Review of a minibinder against an OmpR/PhoB-type domain

The target was an OmpR/PhoB-type domain-containing protein from Enterobacterales, possibly a single domain of it.

Target sequence: MNSLDPRSVKYENEKLILKEKYLIMKDTDIMAKVSKNQKTLILCLMNDVIEKEKIIQNIWGKNPSGSKEKNYNQLVFQTRSLLVKQGFPSDLIMTIHRYGLCFNKFFLNINKKSYDGDEDGKYTPGADTQL

The starting 69-residue minibinder: MTARELLKLIQKYEESGEFDEEILDELENMIMKLFEEEDDEEDDEETAELLERIGDIYFKLAYQLMKRQ

The site followed a target helix bearing K70, N73, Q74, F77, R80, S81 and V84. The binder's second helix laid I31, M32 and F35 against target F77, and its third added Y58 and F59. Around them, acidic binder residues formed salt bridges with target K70, R80, K85 and R98. Below, residues numbered 67 or higher are the target's and the rest are the binder's. All structures and outcomes were computed predictions, untested by experiment.

In the first round, with F59→W in the third helix, the binder was predicted to bind about as before. Tryptophan kept the contacts with target F77, R80 and S81 and reached V84, but the binder shifted and lost the E45 salt bridge to R98, among other contacts. Gains and losses may have cancelled. The starting design remained the current lead.

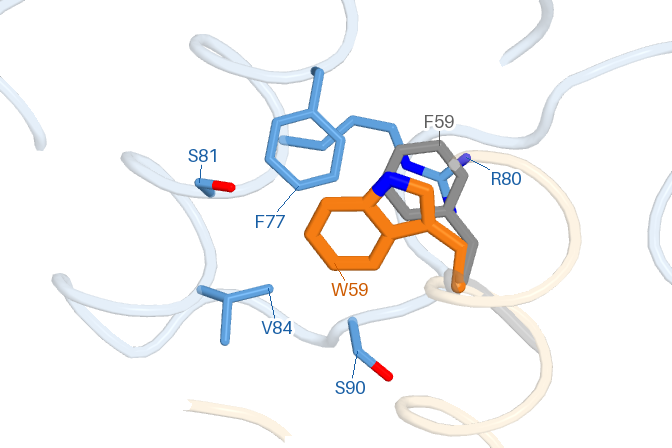
F59→W by target F77, R80, S81 and V84, with the old binder laid onto the new pose, the old side chain gray, the new orange and target residues blue. In every panel, a dashed line is a polar contact in that particular model; the text follows the consensus of the predictions, so the two can differ.

E36→F, in the second helix, brought a loss of predicted affinity and was dropped. A backbone hydrogen bond to target K70 gave way to packing against Q74. That bond had also vanished harmlessly in round one, so the cost may have lain elsewhere, as E52 left target T95 and Y63 left V84.

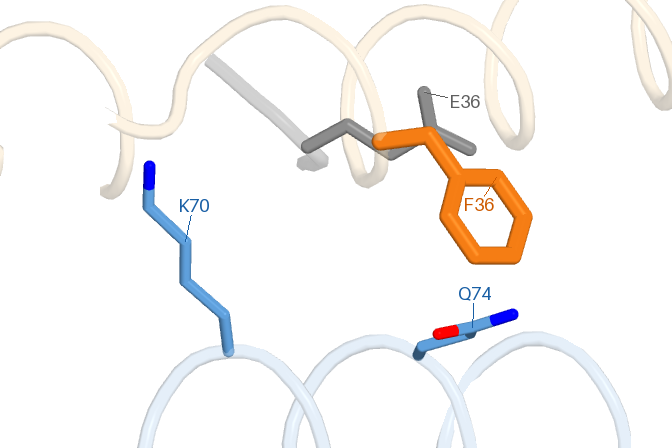
E36→F by target K70 and Q74.

If M32→I and A62→D were made, round three predicted, binding would be about the same. Methionine had touched target Q74, F77 and Q78, whereas isoleucine only grazed F77. In the third helix, D62 brushed V84 and S90. The binder shifted, gaining hydrogen bonds to N73 and T95 that perhaps offset lost salt bridges to K70 and R98. Neither mutation was kept.

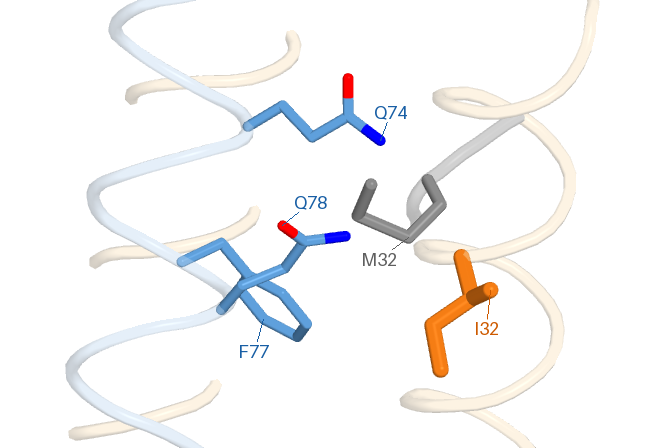
M32→I by target Q74, F77 and Q78.

Once F35→W and Y58→F were introduced, the binder was predicted to bind far more loosely, and no reliable pose emerged. F35 had rested against target N73, Q74 and F77, while Y58 had touched F77 and hydrogen-bonded to S81. Tryptophan's bulk or the missing tyrosine hydroxyl could have been responsible, and both mutations were discarded.

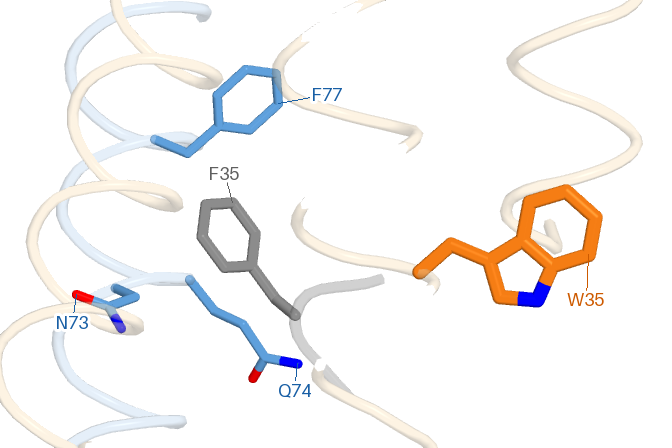
F35→W by target N73, Q74 and F77, with the variant laid onto the earlier design's pose.

The variant with E36→K and D56→K lost predicted affinity and was set aside. K36 touched target Q74 instead of bonding to K70. In the third helix, K56 gave up the salt bridge to R80 and found no stable partner. Added positive charge plausibly suited this basic surface poorly, though the mutations were not separated.

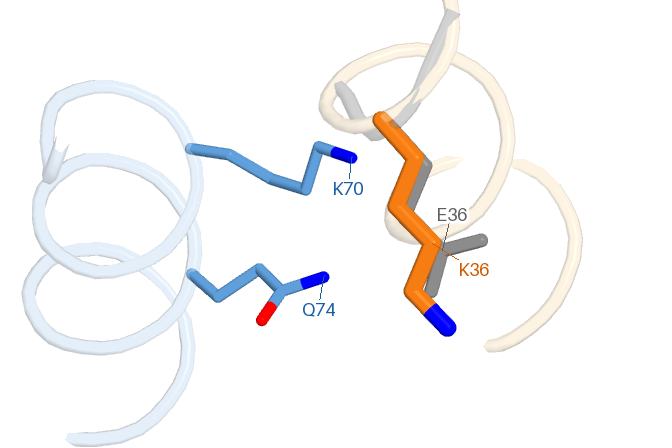
E36→K by target K70 and Q74, with the old binder laid onto the new pose.

Were E41→D and A62→E made, binding was expected to improve, and this pair became the current lead. Position 41, in the loop between the second and third helices, had no lasting target contact either way. Glutamate 62 lay against V84, which alanine had scarcely reached. The binder shifted, bringing F59 onto V84 and giving D56 a hydrogen bond to T95 while losing the R98 salt bridge. The new seating may have explained the gain.

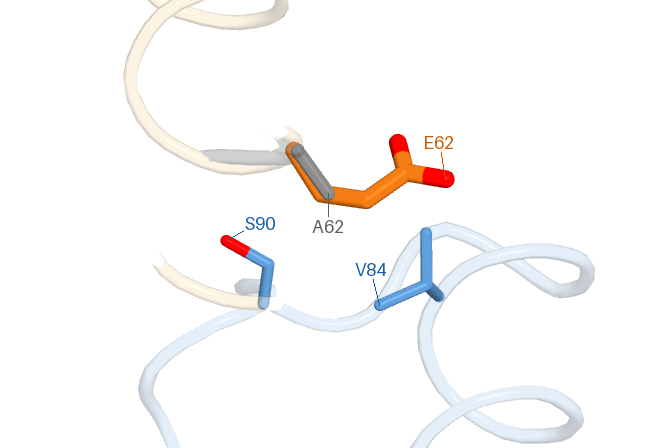
A62→E by target V84 and S90, with the old binder laid onto the new pose.

With A48→N in the third helix, the binder was predicted to bind more tightly, and the mutation was carried forward. Asparagine retained alanine's contact with target E69 and backbone hydrogen bond to N73, and also reached K70. Loop residue D43 gained a hydrogen bond to S67. The larger side chain probably filled this edge of the site better.

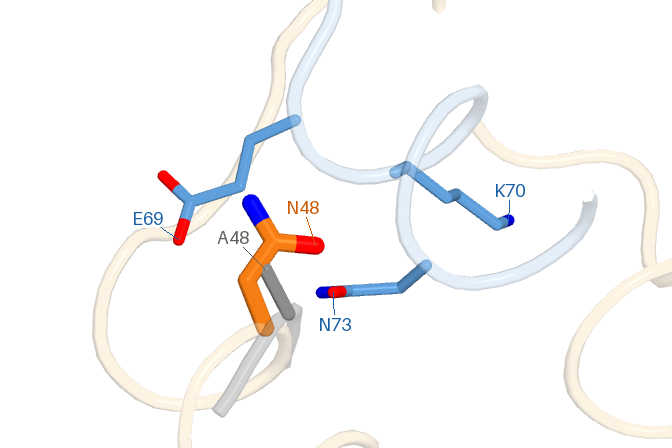
A48→N by target E69, K70 and N73.

Round eight paired L34→D with M66→S, for a predicted loss of affinity, and neither was kept. L34, in the second helix, had only skimmed target K70, as M66, in the third, had S90. Losing such faint contacts explained little. Aspartate and serine may instead have destabilized the helices.

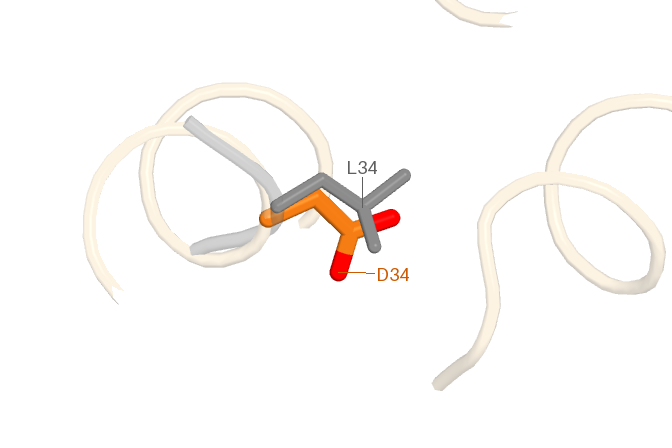
L34→D, with no target residue near enough to draw.

If E38→V and E62→V were made, the prediction was for stronger binding, and both joined the current lead. In the loop, valine 38 settled against target K70, where glutamate had by then held no stable contact. Valine 62 turned glancing contacts with V84 and S90 into real packing, and N48 gained a hydrogen bond to the K70 backbone. Valine plausibly suited both V84 and the hydrocarbon stem of K70, though neither mutation could be credited alone.

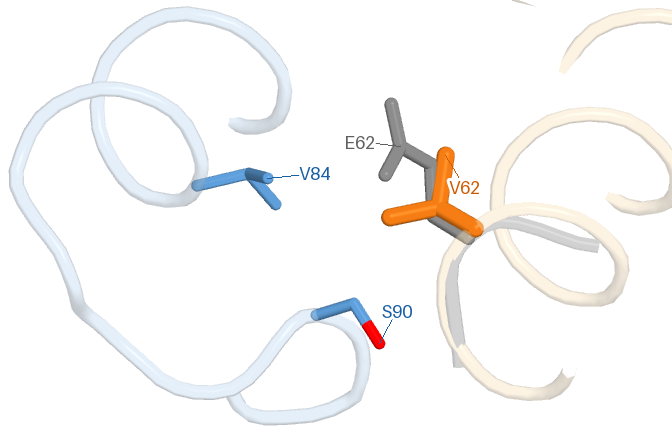
E62→V by target V84 and S90.

After E28→D in the second helix, the binder was expected to hold the target as before. The shorter acid still touched target F77, hydrogen-bonded to S81 and paired with K85. N48 lost its backbone hydrogen bond to N73 at no evident cost. The current lead kept glutamate.

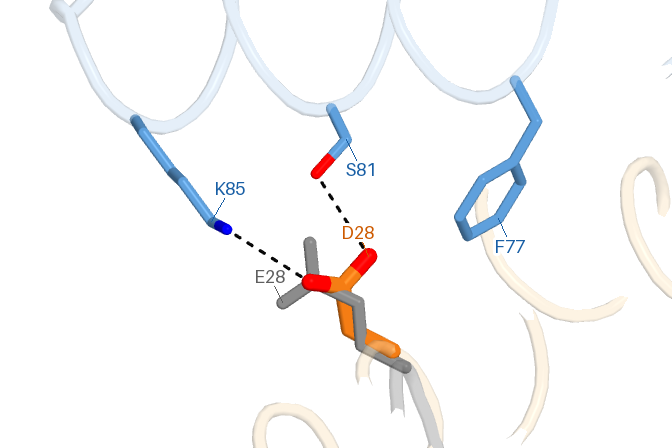
E28→D by target F77, S81 and K85.

V38→D with F59→N produced a large loss of predicted affinity and was rejected. Aspartate 38 let go of target K70, and F35 and N48 lost their hydrogen bonds to that residue. F59 had spanned F77, R80, S81 and V84, but asparagine touched only R80. Removing nonpolar packing at both ends of the site was the likely cause.

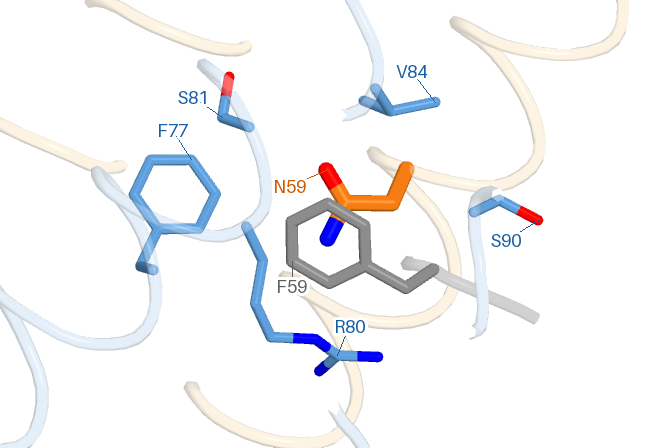
F59→N by target F77, R80, S81 and V84.

Were D39→P and M66→K made, binding was predicted to improve, and the current lead took both. Proline brushed target K70, where aspartate no longer made stable contact. Lysine 66 grazed V84 as well as S90, and E52 regained its contact with T95. These small changes hardly explained the gain, although proline may have stiffened the loop.

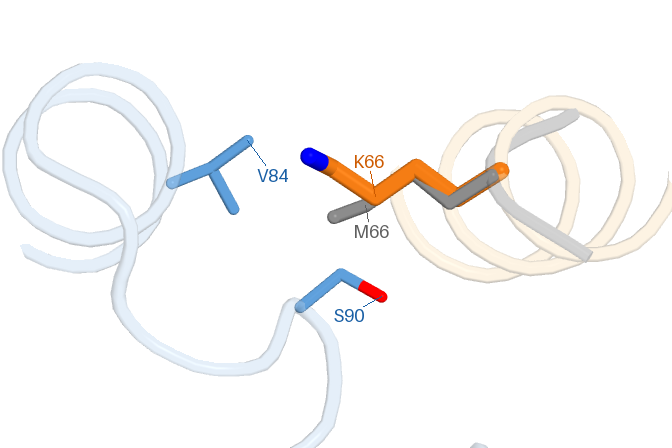
M66→K by target V84 and S90.

With L34→V, the binder was predicted to bind as before, so leucine stayed. Neither side chain engaged the target consistently, and valine presumably preserved enough nonpolar character within the binder.

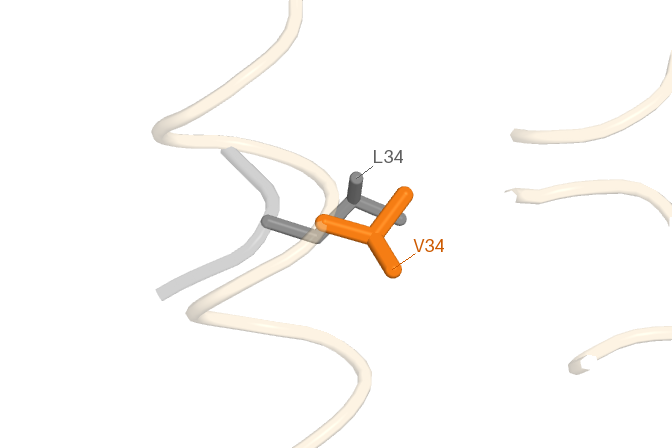
L34→V, with no target residue within drawing range.

Round fourteen combined I31→M and N48→E, lowering predicted affinity, and neither was retained. Methionine 31 still met target F77. Glutamate 48 kept the E69 contact and the bond to the K70 backbone but lost the bond to N73, while contacts from F35, E42 and E52 also fell away. Repulsion between E48 and target E69 was a plausible cause, but was not isolated.

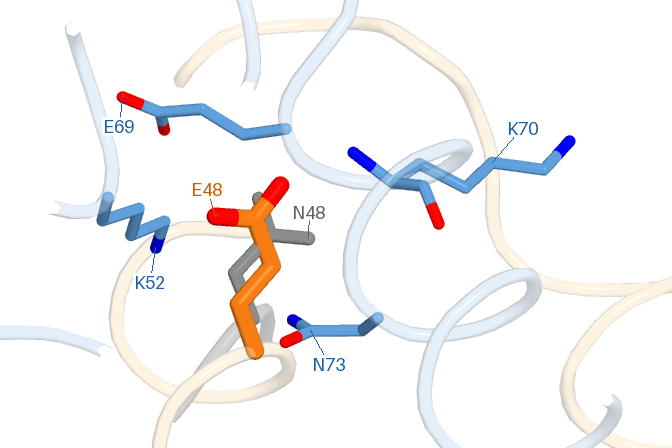
N48→E by target E69, K70 and N73.

If F35→S and F59→N were made, modelled binding would be severely compromised, so the current lead stood. F35 had covered target K70, N73, Q74 and F77, whereas serine merely skimmed K70 and Q74. Asparagine 59 kept R80 and V84 but lost F77 and S81, and the binder shifted. Taking both rings away from F77 probably hollowed out the interface's core.

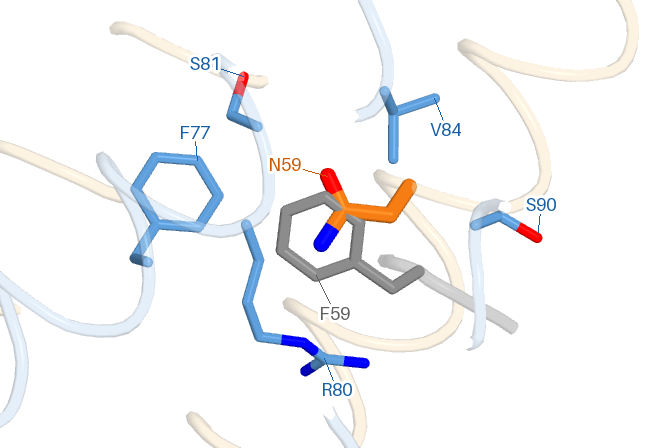
F59→N alongside target F77, R80, S81, V84 and S90.

Once N48→L and Y63→F were in place, predicted binding stayed about level, and neither was adopted. Leucine lost the hydrogen bond to the target K70 backbone but lay against E69 and K70. Phenylalanine 63, in the third helix, met target loop residues D91 and P125 as tyrosine had, suggesting that the hydroxyl was dispensable.

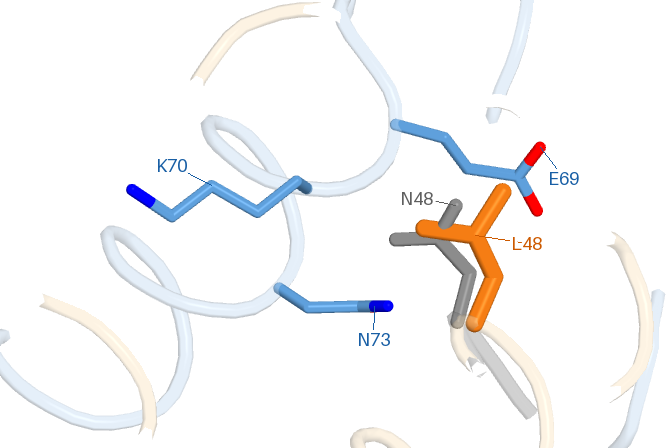
N48→L by target E69, K70 and N73.

The variant with F35→L and D56→M showed a large predicted loss and was discarded. Leucine kept target N73, Q74 and F77 but released K70. Methionine forfeited the salt bridge to R80 and hydrogen bond to T95, only brushing R80, D91 and M94. The binder shifted, and its loop lost backbone bonds to K70 and S67. Either mutation could have unseated it.

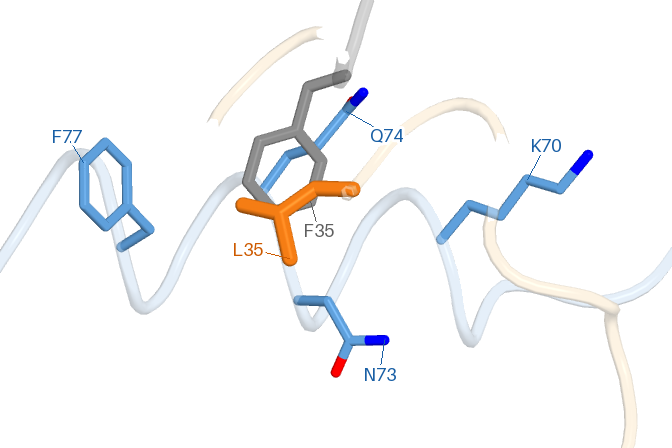
F35→L by target K70, N73, Q74 and F77.

Were N48→L made alone, binding was expected to be essentially untouched, and asparagine stayed. Leucine again exchanged a hydrogen bond to target K70 for packing, while keeping its E69 and N73 contacts. Filling this space seemed to matter more than having an amide there.

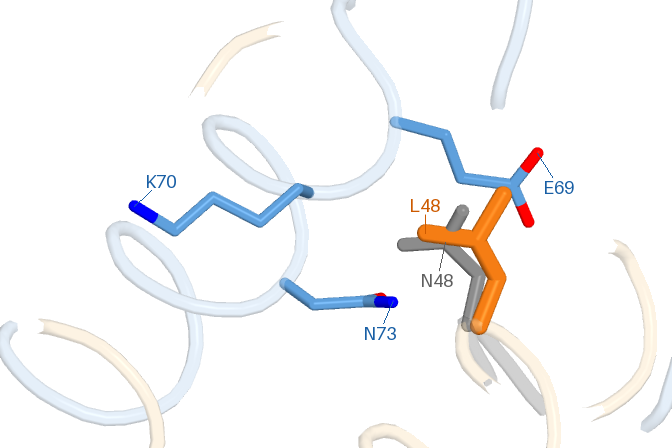
N48→L alongside target E69, K70 and N73.

With L51→F and Y63→L in the third helix, the binder was predicted to bind much as before. Phenylalanine 51 pressed against target K70 and N73, which leucine had hardly reached, while leucine 63 kept D91 but lost P125. The effects may have cancelled or both been small. Neither was carried forward.

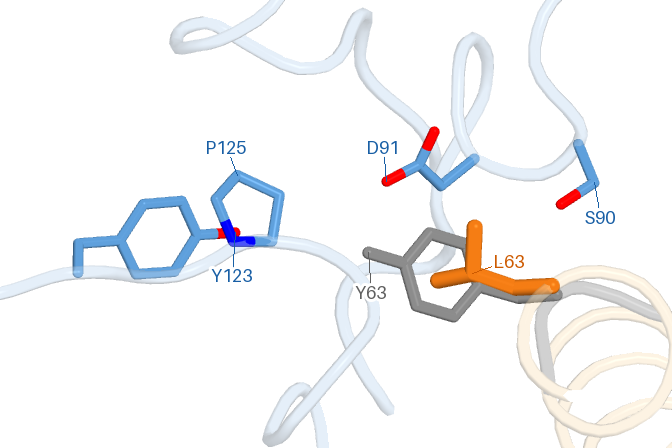
Y63→L by target S90, D91, Y123 and P125.

The best design came from round twelve and was predicted to bind far better than the start, from which it differed by E38→V, D39→P, E41→D, A48→N, A62→V and M66→K.

Final sequence: MTARELLKLIQKYEESGEFDEEILDELENMIMKLFEEVPDDEDDEETNELLERIGDIYFKLVYQLKKRQ

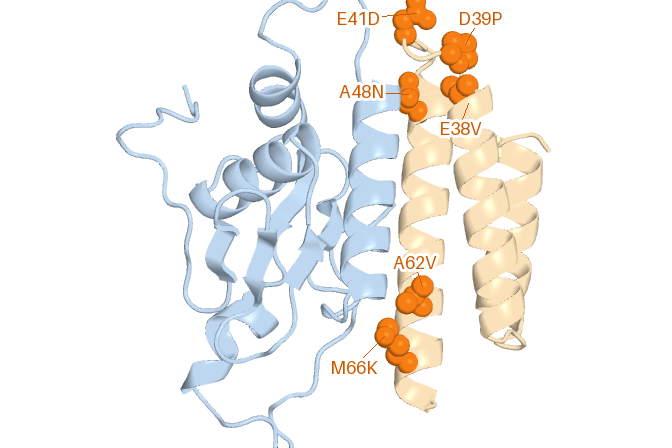
The final complex, with the target pale blue, the binder pale orange and side chains that differ from the start as orange spheres.

The predictions favored a nonpolar core around target F77, with binder F35 extending toward K70, F59 toward V84, and I31, M32 and Y58 alongside. Position 59 also accepted tryptophan. Every large loss involved replacing F35 or making position 59 small and polar, though always in a double mutant. Beside this core, they favored an acid at 56 to meet target R80 and T95, and accepted either acid at 28 opposite K85.

At the edges, the favored designs had a medium-sized neutral residue at 48, either asparagine or leucine, and valines at 38 and 62 against target K70 and V84. Proline 39 and lysine 66 were supported only as a pair, and position 63 appeared tolerant of other nonpolar side chains. The changes to avoid, mostly inferred from paired mutations, were disturbing the aromatic core, removing the acid at 56, putting phenylalanine or lysine at 36, and placing acids at 34, 38 or 48. Despite the site's many basic residues, the predictions favored negative charge at particular partners and close, uncharged packing between them.